Target, a bacterial organic solvent tolerance-like N-terminal domain-containing protein: MALARLSEGRIVARGTADRLDYQRAGARLQASRGGGVIQPEPGSRLAALGSVRFVADRVDGEIANRKGVASGAVRVDAERGDVARTERIYYDGDFLRSDTRVAAAGPGYRVEGSGLLARTDGSVIQLTDGVKGQLQMESRP

Starting antibody Fv, with heavy chain (HC) and light chain (LC) each numbered sequentially: VH: QVQLVQSGAEVKKPGASVKVSCKAFGYTFTDAEIHWVRQAPGQGLEWVGWIDARLDFPRYAQKFQGRVTMTRDTSISTAYMELSRLRSDDTAVYYCARSLRYRDSEDLDYWGQGTMVTVSS VL: DIQMTQSPSSVSASVGDRVTIACQASQSISDYVNWYQQRPGKAPQLLIYKASTLQSGVPSRFSGSGSGTDFTLTINSLQPEDFATYYCQQAFLLYWTFGGGTKLEIK

All structures and changes in binding described here were predicted computationally, and none was confirmed by measurement.

## Mutant 1

The binder received HC Y102N/LC S28I, and the predicted outcome was a large decline in binding. HC Tyr102, in CDR-H3, had lain against target Arg33 and Ala56 and hydrogen-bonded to the Arg33 backbone. LC Ser28, in CDR-L1, had made a backbone hydrogen bond to target Arg110. The mutant could not be placed reliably on the target. Asparagine may have been too small to replace the ring's packing, but either mutation could have been responsible.

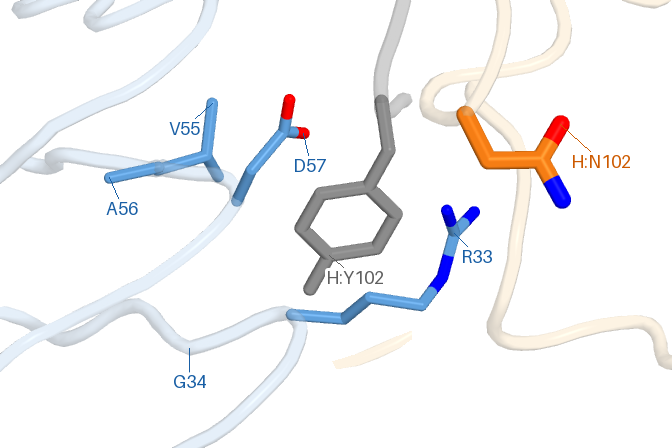
HC Y102N overlaid on the starting pose, with the old side chain in gray, the new one in orange and target residues including Arg33, Val55 and Ala56 in blue. Here and below, any dashes link polar atoms that lie close in one sampled model; the text counts only contacts that most of the models share.

## Mutant 2

According to the model, HC E33W/LC S28R likely diminished binding severely. HC Glu33, in CDR-H1, had formed salt bridges with target Arg53 and Arg75. No dependable complex emerged, but tryptophan may have crowded those arginines, while LC Arg28 would have brought a positive charge close to target Arg110.

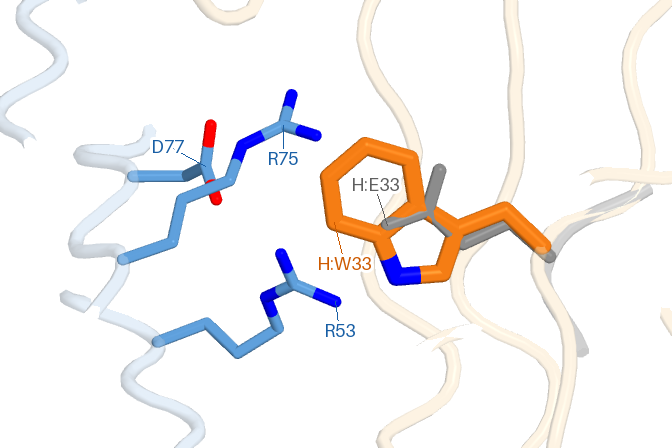
HC E33W overlaid on the starting pose, beside target Arg53, Arg75 and Asp77.

## Mutant 3

LC Y32R/L93N was predicted to make the antibody bind far worse. LC Tyr32 had rested against target Arg85, and LC Leu93, in CDR-L3, had covered target Val83 and Ala103 to Ala105. The new binding mode was uncertain. Both mutations plausibly mismatched their surroundings, one setting arginine beside arginine and the other putting a polar amide on a nonpolar patch.

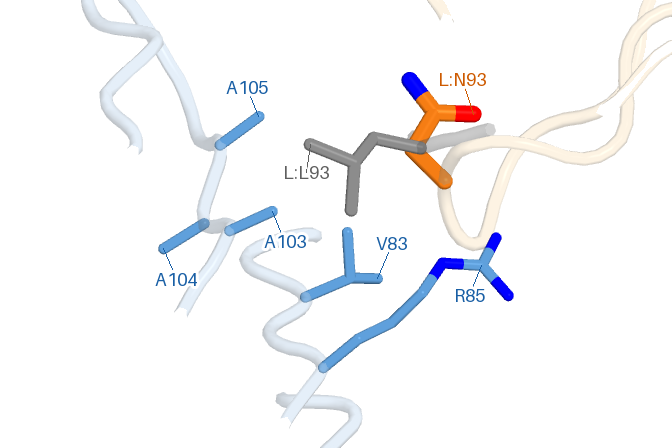
LC L93N superimposed on the starting pose, near target Val83, Arg85 and Ala103 to Ala105.

## Mutant 4

In the HC R54A/HC R103Y/LC F92D mutant, modelled binding was much weaker than in the current lead, still the starting design. HC Arg54, in CDR-H2, had paired with target Asp18, whereas HC Arg103 had only grazed target Ala73. LC Phe92 had packed against target Ala103 and Arg110. Losing the salt bridge or the aromatic packing could explain the decline, though no reliable structure was available to distinguish them.

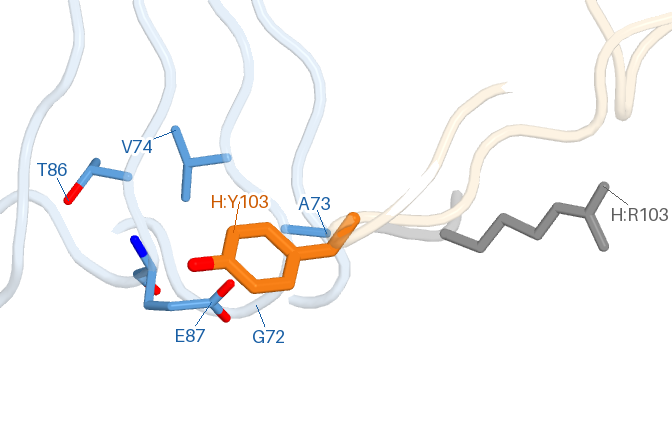
HC R103Y overlaid on the starting pose, near target Ala73, Val74 and Glu87.

## Mutant 5

Taken as a pair, LC Y32W/L94Y appeared to favor binding in the model. LC Leu94 had only skimmed the target, while tyrosine packed against target Gly106, where the lack of a side chain may let a flat ring approach the backbone. LC Trp32 touched target Arg85 more lightly than tyrosine had. Elsewhere, HC Asp31 gained a salt bridge with target Arg33, and HC Arg59 lost its hydrogen bond to the backbone of target Gly81. Neither mutation could be credited alone, and both were carried forward in the current lead.

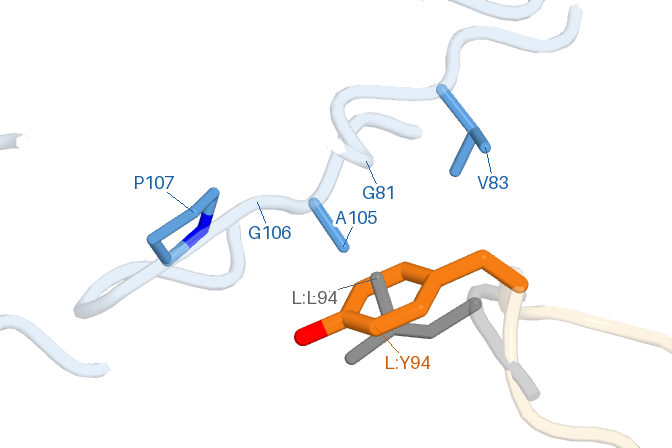
LC L94Y with target Gly81, Val83, Ala105, Gly106 and Pro107.

## Mutant 6

Against the target, the HC D31N/F57W form was predicted to perform far worse than the current lead. HC Asp31 had sat between an attractive partner, target Arg33, and a like charge, target Asp18. HC Phe57, in CDR-H2, had covered target Val37, Ser51 to Arg53 and Asp77. Asparagine removed a charge and tryptophan added bulk, but without a credible pose the contacts could not show which mattered.

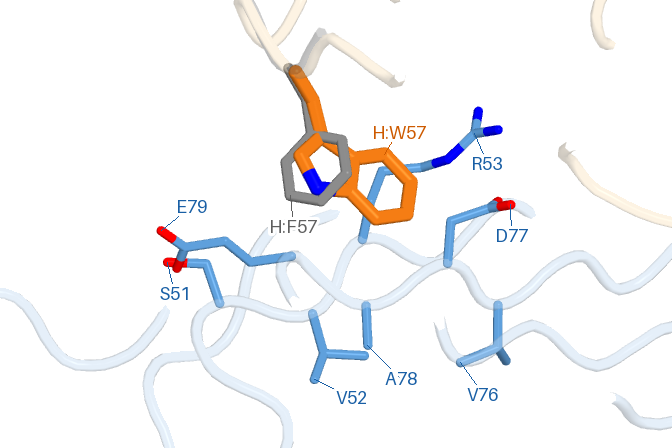
HC F57W overlaid on the current lead's pose, near target Ser51, Arg53, Asp77 and Glu79.

## Mutant 7

HC L55R/HC L100F/LC F92V was introduced, and computed binding fell sharply. HC Leu55 had fitted against target Gly35 to Val37 and Arg53, a site likely to resist a long, positive side chain. HC Leu100 had made a backbone hydrogen bond to target Arg75, and LC Phe92 had leaned on target Arg110, which the shorter valine might not reach. These remained inferences, since no trustworthy complex was obtained.

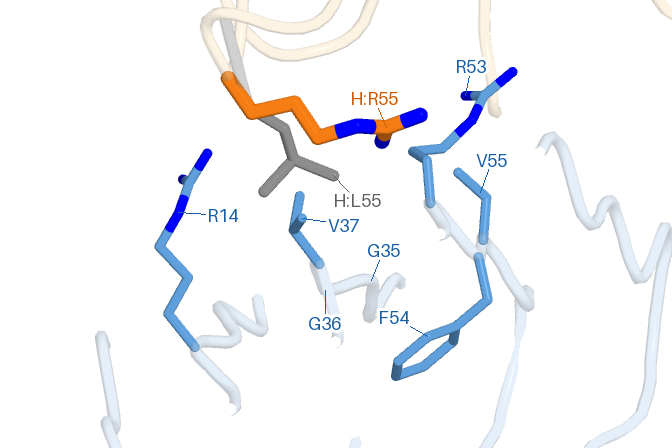
HC L55R superimposed on the current lead's pose, among target Arg14, Gly35 to Val37 and Arg53.

## Mutant 8

The model indicated that HC D31N/F57W/S99E likely weakened binding greatly. HC Ser99 had made no lasting contact with the target, and placing glutamate there did not rescue the pair from mutant 6. The binding mode again went unresolved, leaving the effects of the two shared mutations entangled.

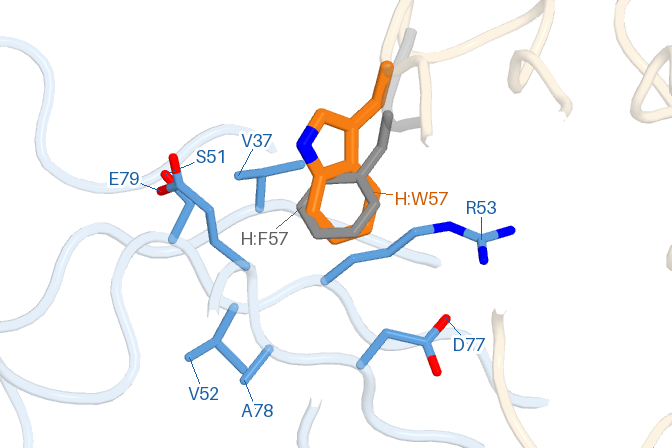
HC F57W with target Val37, Ser51, Arg53 and Asp77 to Glu79.

## Mutant 9

HC D52G/L100N made the antibody bind worse in the prediction. HC Asp52 had formed a salt bridge with target Arg53, and HC Leu100 a backbone hydrogen bond to target Arg75. Neither replacement held a steady contact, and the binder shifted. HC Glu33 also lost target Arg53, and HC Trp50 moved from target Arg53 and Asp77 to Arg75. New contacts from HC Thr30 to target Arg33 and HC Leu55 to target Val55 did not compensate, suggesting that one or both original residues helped to align the heavy chain.

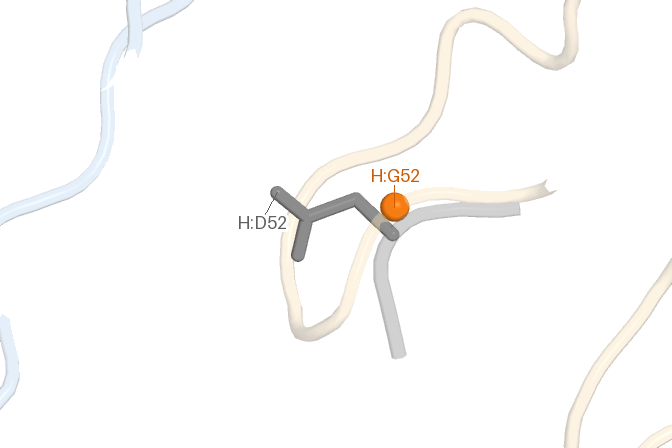
HC D52G, with the old binder overlaid on the new pose and no target residue near enough to be drawn.

## Mutant 10

In the HC Y102F/LC W32Y mutant, predicted binding was weaker than in the current lead. Lacking the hydroxyl, HC Phe102 lost the hydrogen bond to the backbone of target Arg33. It still packed against target Arg33 and Val55 but no longer Ala56, and HC Asp31 lost its salt bridge. LC Tyr32 regained its contact with target Arg85. The cost could have come from the heavy-chain losses or from giving up LC Trp32.

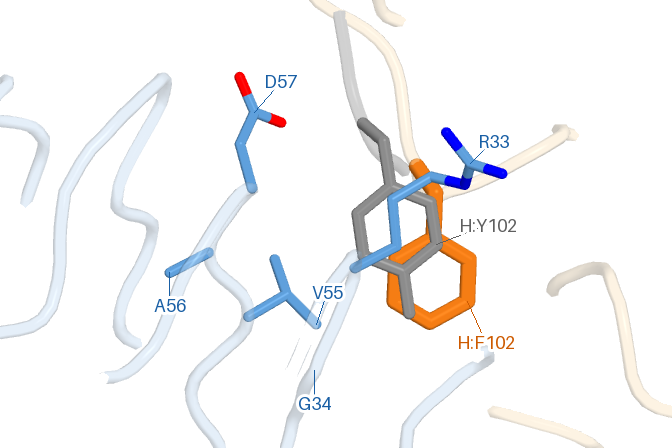
HC Y102F beside target Arg33, Gly34 and Val55 to Asp57.

## Mutant 11

Taken together, HC E33L/Y102F appeared about neutral for modelled binding, and the current lead was kept. HC Leu33 gave up the salt bridges to target Arg53 and Arg75, and HC Asp31 lost its bridge to target Arg33. HC Phe102 retained the ring's packing without the hydrogen bond. HC Arg59 may have offset these losses by contacting target Asp77 and hydrogen-bonding to the backbones of target Gly81 and Asp82. The charge at HC position 33 thus seemed dispensable here, pointing to bulk or the LC mutation as the problem in mutant 2.

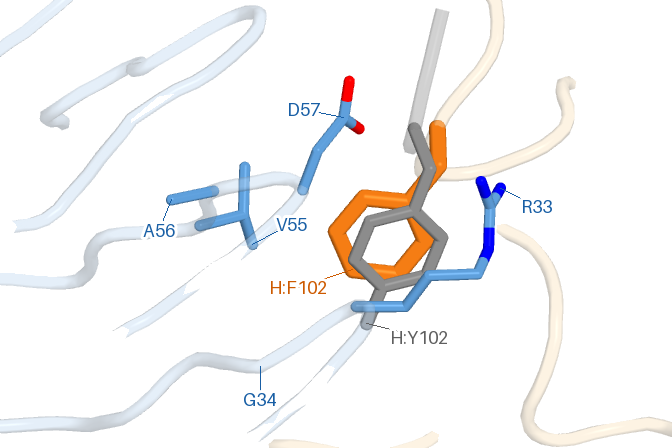
HC Y102F with target Arg33, Val55, Ala56 and Asp57.

## Mutant 12

The HC F57W/R101M/Y102F form was computed to perform better against the target than the current lead. HC Trp57 hydrogen-bonded to target Ser51, which a phenylalanine side chain cannot do, and traded contact with target Val52 for Ala78 and Glu79. HC Met101 still packed against target Val55 but no longer put a positive charge near target Arg53, plausibly easing repulsion. HC Phe102 lost its hydrogen bond and extended its packing to target Asp57. Nearby, HC Leu55 lost contact with target Arg53, and HC Arg54 came close to the like charge of target Arg33.

All three mutations were carried into the current lead, their individual shares unknown. That HC Trp57 was accommodated here made HC D31N the likelier liability in mutants 6 and 8.

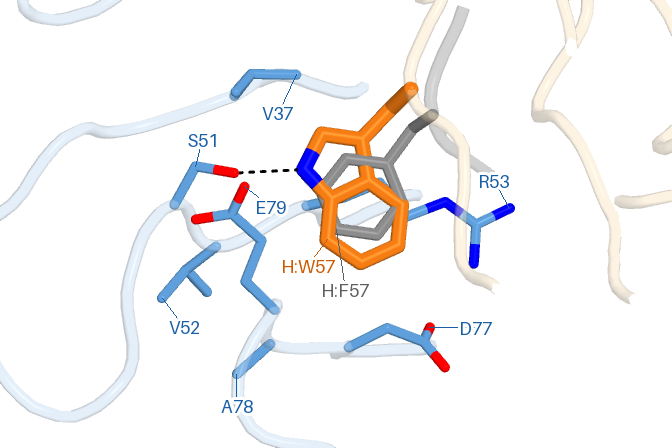
HC F57W among target Val37, Ser51, Arg53, Asp77, Ala78 and Glu79.

## Mutant 13

The next mutations were HC W57L/LC S28Q, and the predicted result was a steep decline in binding. No convincing pose was found. Leucine could not supply the indole's hydrogen bond to target Ser51 and probably covered less of the surrounding surface. However, this mutant, like mutants 1 and 2, also replaced LC Ser28 beside target Arg110, so a larger residue there may have contributed.

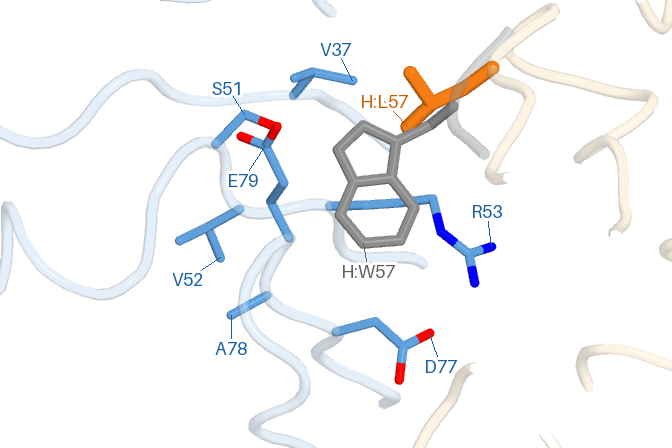
HC W57L with target Val37, Ser51, Arg53 and Asp77 to Glu79.

## Mutant 14

By the model's account, HC W57F/HC M101H/LC I29F likely had little effect on binding. HC Phe57 lost the hydrogen bond to target Ser51 but kept broad packing, and HC His101 stayed against target Val55. LC Phe29 reached target Ala103, Arg110 and Val111, where isoleucine had made no steady contact. Meanwhile, LC Phe92 moved from target Arg110 to Arg85, and HC Glu106 lost its salt bridge to target Arg75. Gains and losses may have cancelled, and the mutations were not retained.

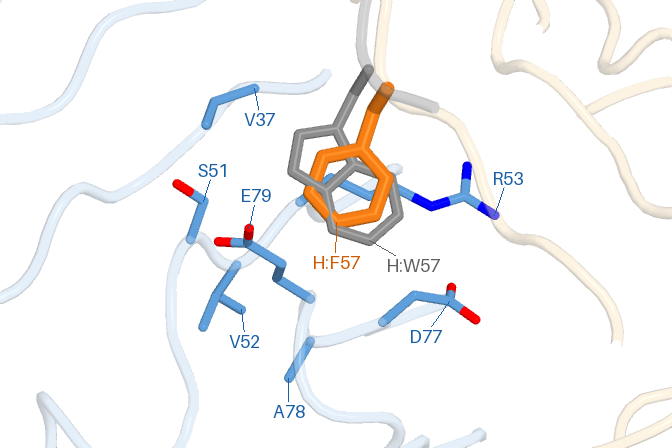
HC W57F beside target Ser51 to Arg53 and Asp77 to Glu79.

## Mutant 15

HC W57F/M101W/E106W was predicted to make the antibody bind much worse. HC Glu106, in CDR-H3, had packed against and formed salt bridges with target Arg75 and Arg85. No reliable complex resulted. Since HC Phe57 had been tolerated before, suspicion fell on the new tryptophans, one removing that charge pairing and the other possibly crowding target Val55.

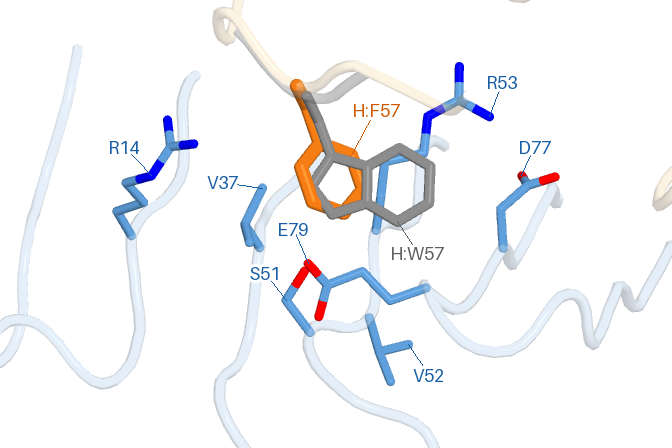
HC W57F overlaid on the current lead's pose, near target Arg14, Val37, Ser51, Arg53 and Asp77.

## Mutant 16

With HC D52W/M101N, computed binding was far weaker than in the current lead. Tryptophan removed the salt bridge from HC Asp52 to target Arg53 and added considerable bulk, while asparagine offered target Val55 less nonpolar surface than methionine. The pose was uncertain, but the result agreed with mutant 9 in suggesting a preference for aspartate at HC position 52.

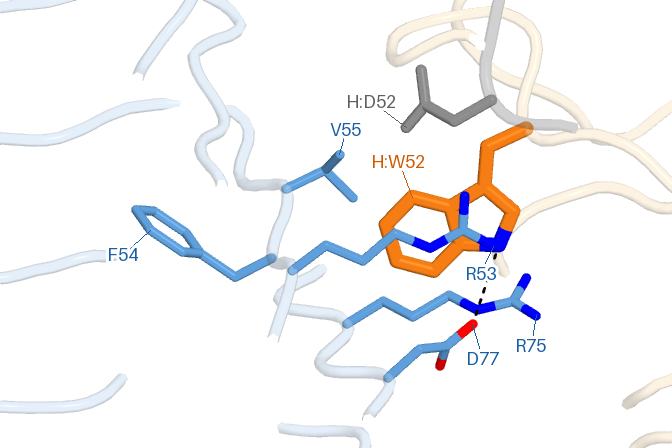
HC D52W with target Arg53, Val55, Arg75 and Asp77.

## Mutant 17

In combination, HC R54K/LC S30R appeared to disfavor binding strongly in the model. HC Arg54 had contacted target Thr16 and paired with target Asp18, while LC Ser30 had only brushed target Glu112. Lysine kept the charge, and arginine near a glutamate might have been attractive, so charge did not explain the decline. Arginine's flat, multiply hydrogen-bonding tip may have mattered at HC position 54, or small size at LC position 30, but the mutant could not be positioned with confidence.

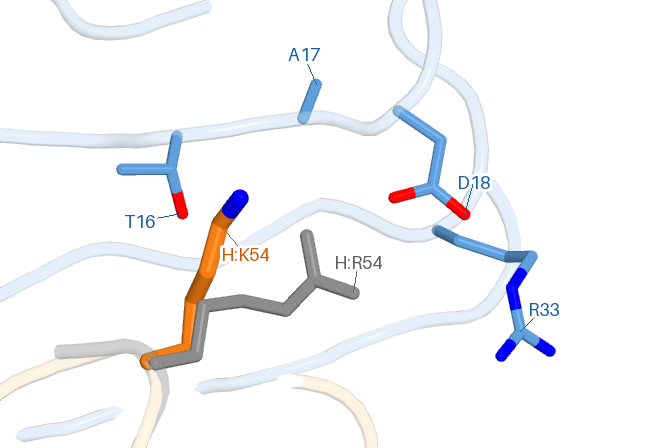
HC R54K superimposed on the current lead's pose, beside target Thr16, Ala17, Asp18 and Arg33.

## The resulting design

The best design was mutant 12, which combined HC F57W/R101M/Y102F with the earlier LC Y32W/L94Y. It was predicted to bind far better than the starting antibody, and its interface was modelled with confidence.

Its sequence: VH: QVQLVQSGAEVKKPGASVKVSCKAFGYTFTDAEIHWVRQAPGQGLEWVGWIDARLDWPRYAQKFQGRVTMTRDTSISTAYMELSRLRSDDTAVYYCARSLMFRDSEDLDYWGQGTMVTVSS VL: DIQMTQSPSSVSASVGDRVTIACQASQSISDWVNWYQQRPGKAPQLLIYKASTLQSGVPSRFSGSGSGTDFTLTINSLQPEDFATYYCQQAFLYYWTFGGGTKLEIK

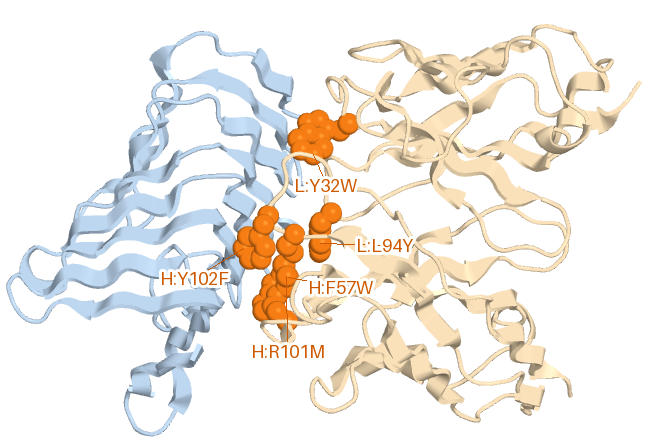
The whole final complex, with the target in pale blue, the binder in pale orange and the side chains that differ from the start as orange spheres.

## What the predictions favored

The target presented arginine-rich strands interspersed with small nonpolar residues, and the predictions favored meeting them with acids and aromatic rings. The heavy chain carried most of the interface. HC Asp52 paired with target Arg53, HC Glu106 with target Arg75 and Arg85, and HC Asp31 with target Arg33, although that last bridge came and went. HC Arg54 supplied the opposite pairing, with target Asp18. HC Glu33 also formed salt bridges, but leucine was tolerated there.

For packing, the favored designs kept HC Trp50 and Leu55, with tryptophan or phenylalanine at HC position 57 and phenylalanine or tyrosine at HC position 102. Methionine or histidine at HC position 101 suited target Val55. On the light chain, they kept small LC Ser28 and aromatic LC Phe92 near target Arg110, nonpolar LC Leu93 against target Ala105, and the LC Trp32 and Tyr94 pair.

The predictions disfavored mutants that added arginine near the target's arginines, put tryptophan in place of interface acids, or exchanged contacting rings for smaller nonaromatic side chains. Every mutant carried several mutations, so these preferences for individual positions remained inferences.